# Mutating a minibinder against a ferritin-like domain-containing protein

The target is a bacterial ferritin-like domain-containing protein.

Target sequence: MTGAPGSSLVLRFLDDLRAAEAAGAAVVDAWVAVCPLPSLRGGLRTIAEREAGHAVLLEERLRELGGACHAAVPEMMRAAAVARFGSAAVPDEEKLAVVLARYPEEGAVRRPIAHVLERLDPDLETRELLGLVADGEGATVAWLRAYHASLRG

Starting binder sequence: MDKELKELVKEFEELQEELIENSKNIEMAIKLYLYAKFLPLAVSPGEISEPIKKILKKIIKEMKENL

This is the structural model for those sequences.
């Protein structure tokens, strides 16, 4: 059984973020499969690869620190997201709007990681990994926002 | 549209903002990261999903217990 709550919270966060990145990659892959817009598809493929890569790195760090993969996105939520984004009947503009509604400002996507870094003060290797994962999330949101704006004219 | 689902999503989002900004609840904020990332992807206007509503009700109950 794990010890003090503080040390277990870093492991829990790595595990949750790993699961989220893996599930996110699957959702974006489903979107790529039905996306009719070549320029959006190119960006989505890049995003899916980045999220999958983040999941691999987070899993490796989690295990190096003595943790294990336990977290998962609830299967019904994951399946619903995959079905929605993998549906050709849902327009790309709607898919973009859904994603972007959660991030009204560019910094919003980074806030959970910033909070962990401020409060838990993980080791330097984990800190750098989490910072670069946050940068990737920021880049994803920024690119999707710019693309969405270009569709609206 | 499913009014109950829309109200549950709004309530979740309001509670999440409060928990993330409140330092004493960092453990809960960490546990909620998965849900914050995926909830908007799973919910669409007009879609009925009783399993998602059940999950969301459970999460909201837990969030309120940790305020």

All structures and outcomes here are computed predictions, untested by experiment.

## Round 1: Glu17Met + Ala42Lys

Predicted affinity after Glu17Met + Ala42Lys is about unchanged. Binder position 17 gives up its salt bridge to target Arg111. Position 42 trades packing against target Met77 for a salt bridge to Glu94 and a backbone hydrogen bond to Arg84. Gains and losses may cancel, although the pose also shifts. The starting design remains the incumbent, the best so far.

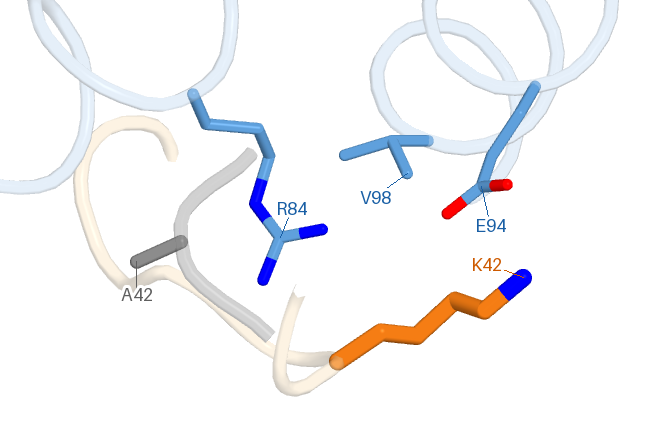
Ala42Lys with the old binder overlaid on the new pose, showing the old side chain in gray, the new in orange, and target Arg84, Glu94 and Val98 in blue. These views use one predicted model apiece and draw its polar contacts as dashes; the text follows the consensus of the predictions, so the two can differ.

## Round 2: Ile48Tyr

Judged against the incumbent, Ile48Tyr confers improved predicted binding. In the binder's third helix, isoleucine makes no steady contact, whereas tyrosine lies against target Met76, Ala79, Ala80 and Ala83. The small alanines probably leave a shallow surface that suits a broad ring. The mutation is carried forward.

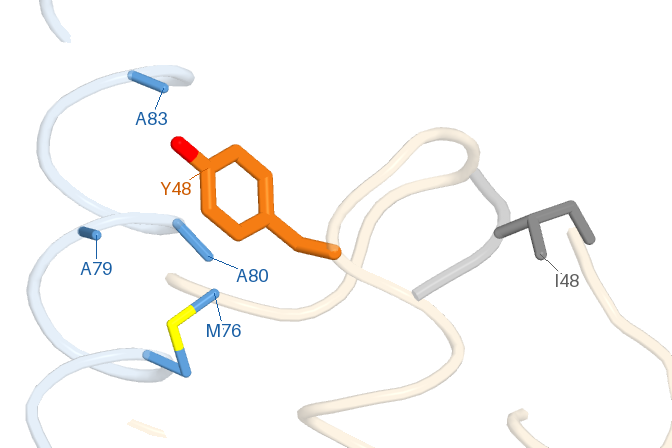
Overlay of Ile48Tyr with target Met76, Ala79, Ala80 and Ala83.

## Round 3: Tyr48Asn

If the binder takes on Tyr48Asn, its engagement is expected to be impaired. Short, polar asparagine loses the target patch that tyrosine covers, and a contact gained between binder Ile55 and target Met76 apparently cannot compensate. Tyr48 stays.

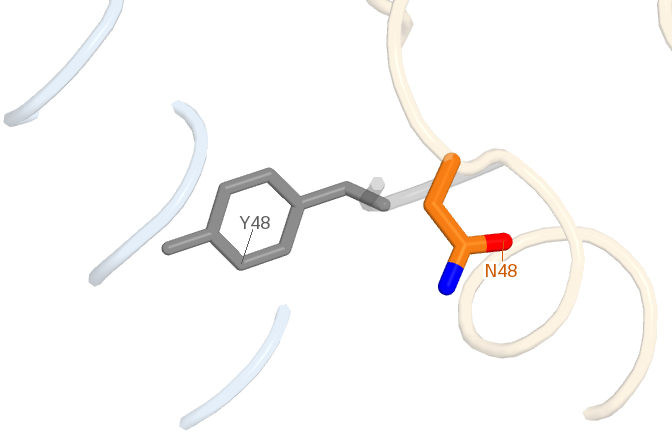
Tyr48Asn, with the old binder overlaid on the new pose.

## Round 4: Tyr33Ala + Leu34Pro

In the Tyr33Ala + Leu34Pro variant, the binder's modelled hold is weaker. In its second helix, position 33 loses target Pro112, while position 34 keeps target Asp16 but loses Ala20 and Val73. Proline may also strain the helix, though the two effects cannot be separated. The incumbent stands.

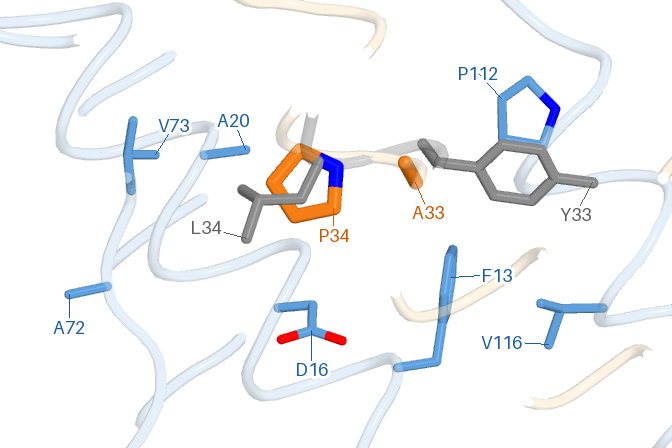
Tyr33Ala + Leu34Pro among target residues including Asp16, Ala20, Val73 and Pro112.

## Round 5: Ile26Gly

The Ile26Gly variant loses predicted affinity. Isoleucine, early in the binder's second helix, rests against target Arg119; glycine only grazes target His115. Lost packing and a more flexible backbone are both plausible causes. Ile26 is retained.

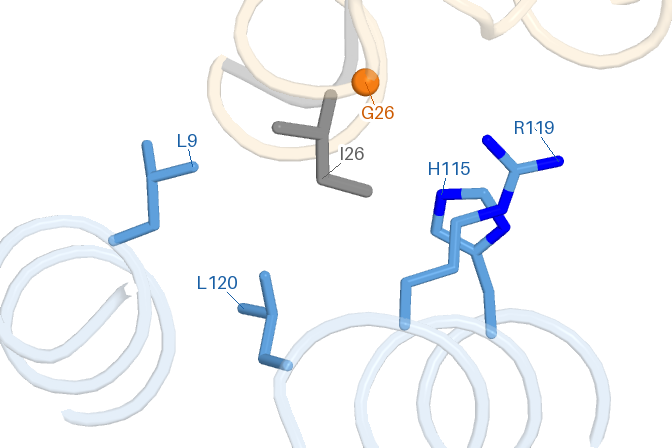
Ile26Gly with target Leu9, His115, Arg119 and Leu120.

## Round 6: Tyr33Asp + Val43Gly

With Tyr33Asp + Val43Gly, the binder's predicted hold loosens. Aspartate still meets target Pro112, but puts a charge where a ring lay against a nonpolar surface. Glycine, in the loop after the binder's second helix, loses the backbone hydrogen bond to target Arg84. Either change could be responsible, and neither is kept.

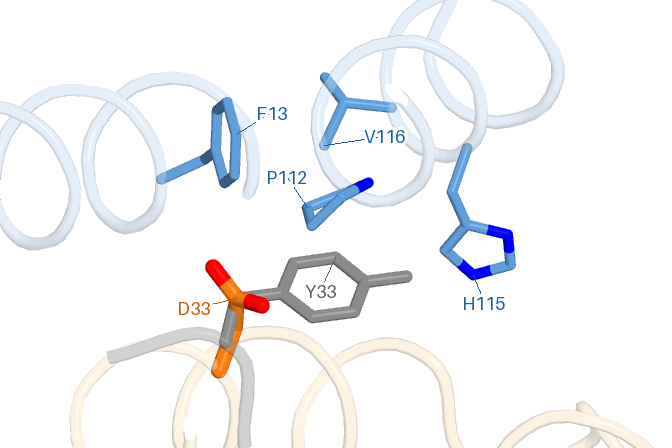
Tyr33Asp with target Phe13, Pro112, His115 and Val116.

## Round 7: Ser23Asp + Tyr48Val

Computed affinity after Ser23Asp + Tyr48Val is reduced. Binder loop position 23 goes from a glancing contact with target Arg119 to packing and a salt bridge. Valine at 48, however, loses the target's alanine-rich patch, which probably outweighs the new charge pair. The pair is set aside.

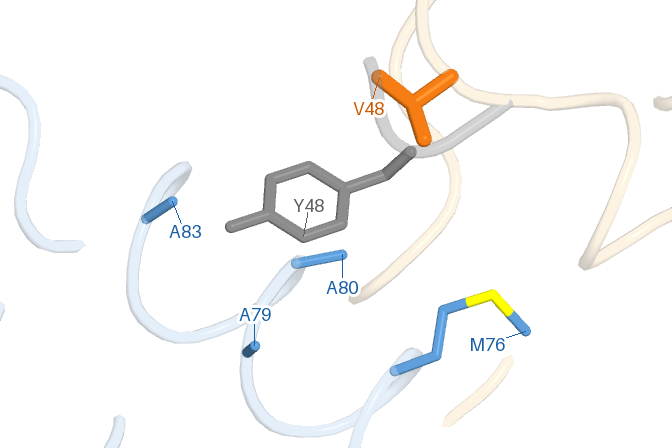
Tyr48Val with target Met76, Ala79, Ala80 and Ala83.

## Round 8: Leu34Gln + Phe38Tyr

Relative to the incumbent, Leu34Gln + Phe38Tyr confers diminished predicted binding. Tyrosine preserves the packing of binder Phe38 and adds hydrogen bonds to the target backbone at Ala20 and Gly24. Glutamine keeps target Val73 but loses Asp16 and Ala20. This face of the second helix may prefer nonpolar side chains, but neither mutation is tested alone. Both are dropped.

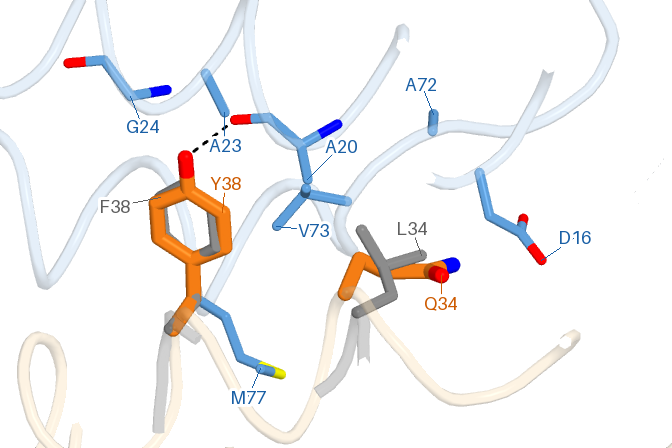
Leu34Gln + Phe38Tyr among target residues including Asp16, Ala20, Gly24 and Val73.

## Round 9: Tyr33Ser + Tyr48Ile

If the binder adopts Tyr33Ser + Tyr48Ile, its engagement is predicted to suffer. Serine scarcely reaches target Pro112, and isoleucine loses the alanine-rich patch. Binder Lys37 also loses its salt bridge to target Glu137. Removing two rings likely costs too much packing, and both tyrosines stay.

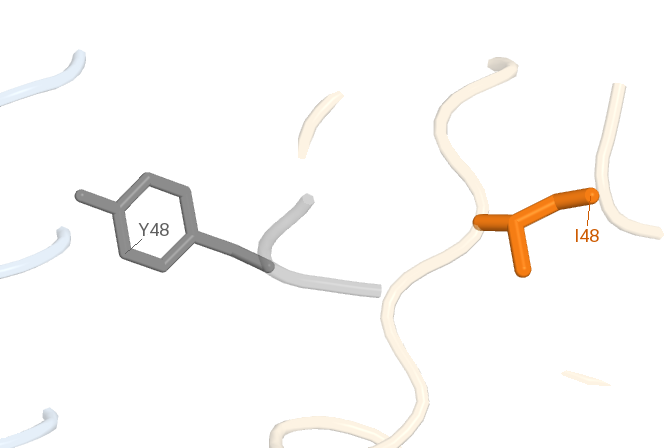
Tyr48Ile, with the old binder overlaid on the new pose.

## Round 10: Tyr48Met

In the Tyr48Met variant, the computed hold on the target is weaker. Methionine is long and nonpolar, yet keeps none of tyrosine's steady contacts. This suggests that the patch needs a ring's shape as well as hydrophobicity. The incumbent stands.

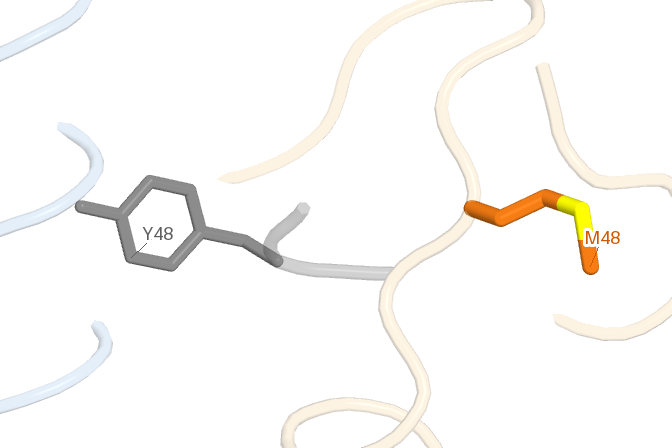
Tyr48Met, with the old binder overlaid on the new pose.

## Round 11: Leu34Ile + Leu41Met

The Leu34Ile + Leu41Met variant gains predicted affinity. Both sites lie in the binder's second helix. Isoleucine retains target Asp16 and Val73 but loses Ala20. Methionine retains target Phe85 but loses Val99 and the backbone hydrogen bond to Arg84. These contacts do not explain the gain. Both mutations are carried forward.

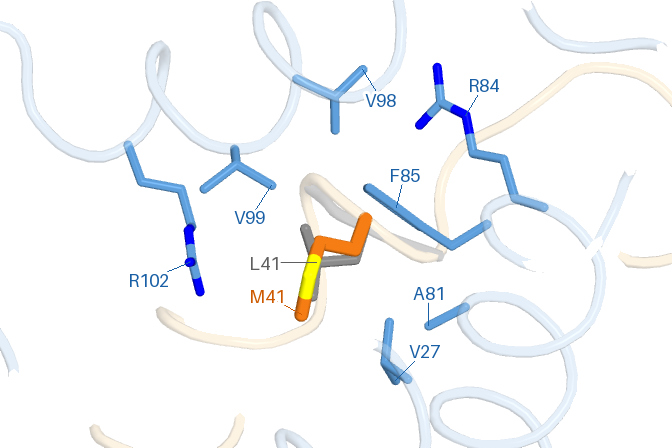
Leu41Met among target residues including Arg84, Phe85 and Val99.

## Round 12: Ile26Val + Pro51Glu

With Ile26Val + Pro51Glu, the modelled hold is essentially unchanged. Valine keeps target Arg119 and adds Leu120, while glutamate, in the binder's third helix, touches target Met76 as proline does. The largely preserved packing may explain the tie. The incumbent remains.

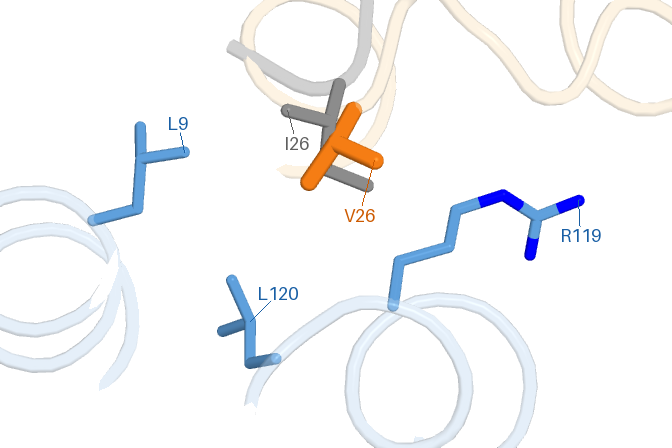
Ile26Val with target Leu9, Arg119 and Leu120.

## Round 13: Leu39Ile + Tyr48Phe

Predicted affinity after Leu39Ile + Tyr48Phe is reduced. Phenylalanine covers the same patch as tyrosine, but isoleucine nearly loses leucine's contact with target Met77. Binder Ser23 also loses a hydrogen bond to target Arg119. The cost could lie in poorer packing at 39 or the missing hydroxyl at 48. Neither mutation is kept.

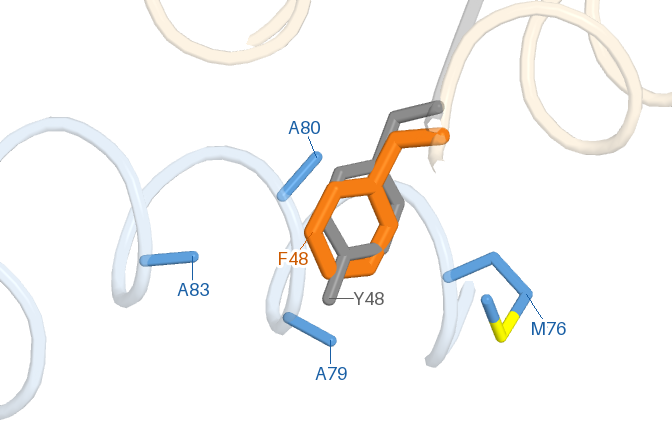
Tyr48Phe with target Met76, Ala79, Ala80 and Ala83.

## Round 14: Ser23Phe + Val43Ala

Judged against the incumbent, Ser23Phe + Val43Ala confers improved predicted binding. Position 23 exchanges hydrogen bonds to target Arg119 for packing against His115, while position 43 loses its backbone hydrogen bond to target Arg84. The new ring contact may help, or alanine may suit its loop better. The pair becomes part of the incumbent.

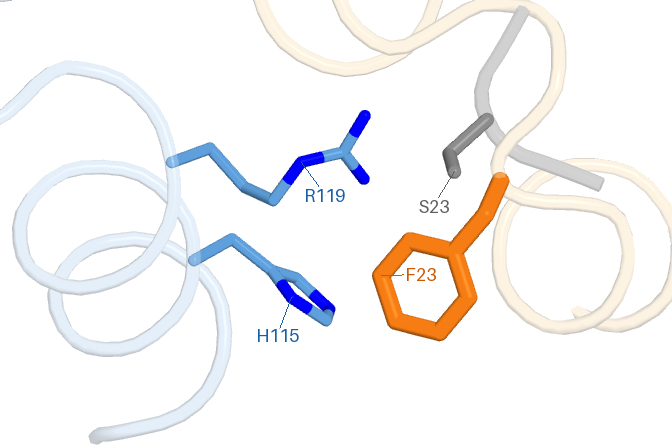
Ser23Phe with target His115 and Arg119.

## Round 15: Leu19Val + Phe23Ser

If the binder takes on Leu19Val + Phe23Ser, its engagement is expected to be enhanced. In its first helix, valine brushes target His115, where leucine has no steady contact. The restored serine trades His115 packing for a hydrogen bond to target Arg119, and binder Tyr33 exchanges target Phe13 for Ile113. The cause is unclear, but phenylalanine at 23 appears dispensable. Both changes are kept.

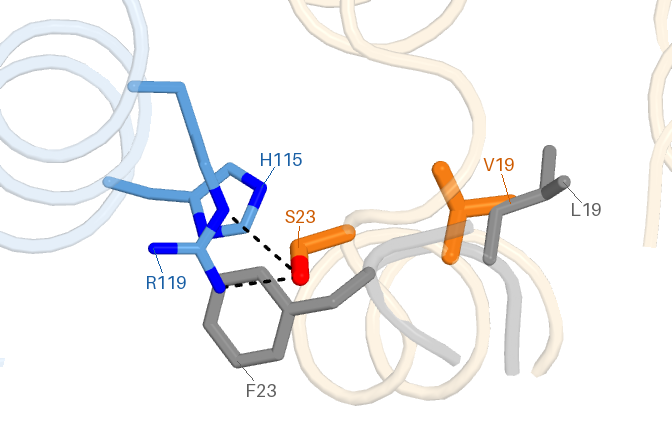
Leu19Val + Phe23Ser with target His115 and Arg119.

## Round 16: Gln16Phe + Ile26Val

In the Gln16Phe + Ile26Val variant, the predicted hold is about the same. Binder position 16, previously without a steady contact, now meets target Pro112. Valine keeps target Val116 and Arg119 and again adds Leu120. Extra contacts evidently need not improve a design, and the incumbent stands.

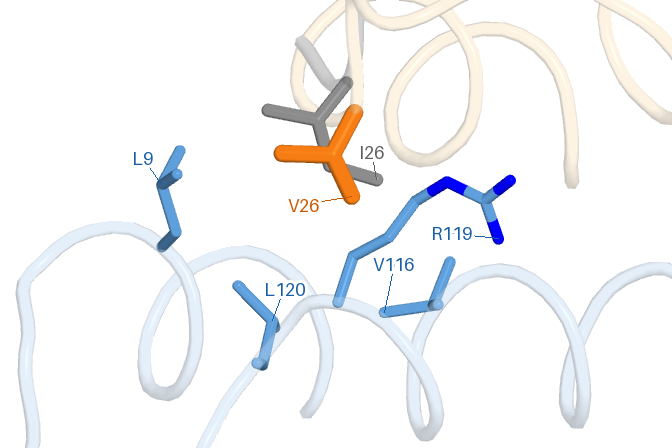
Ile26Val with target Leu9, Val116, Arg119 and Leu120.

## The final design

The best design, from round 15, carries Leu19Val + Leu34Ile + Leu41Met + Val43Ala + Ile48Tyr and is predicted to bind far better than the start.

Final sequence: MDKELKELVKEFEELQEEVIENSKNIEMAIKLYIYAKFLPMAASPGEYSEPIKKILKKIIKEMKENL

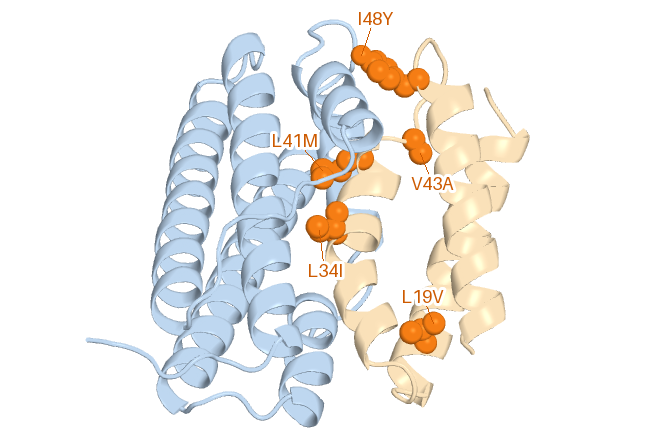
The final complex, with the target pale blue, the binder pale orange and side chains that differ from the start as orange spheres.

## What this target wants

The predictions favor a largely nonpolar second helix on the binder. Ile26 and Ile30 pack around target Val116, Tyr33 against Pro112, Ile34 and Phe38 against Val73, Leu39 against Met77, and Met41 against Phe85. Among them, binder Lys37 supplies a positive charge for target Glu21, Glu51 and Glu137, although no mutation tests it. In the final model, binder positions 40, 41 and 43 make backbone hydrogen bonds to target Arg84, and binder Ser23 hydrogen-bonds to target Arg119.

The clearest preference is for tyrosine at binder position 48, covering target Met76 and the nearby alanines. Val19, Ile34, Met41 and Ala43 are favored only as members of paired mutations.

The predictions disfavor the nonaromatic residues tried at 48 and glycine at 26, where valine appears tolerated. They also disfavor the pairs that remove the ring at 33, put proline or glutamine at 34, or combine Ile39 with Phe48. In these rounds, an added salt bridge or hydrogen bond does not reliably make up for lost packing.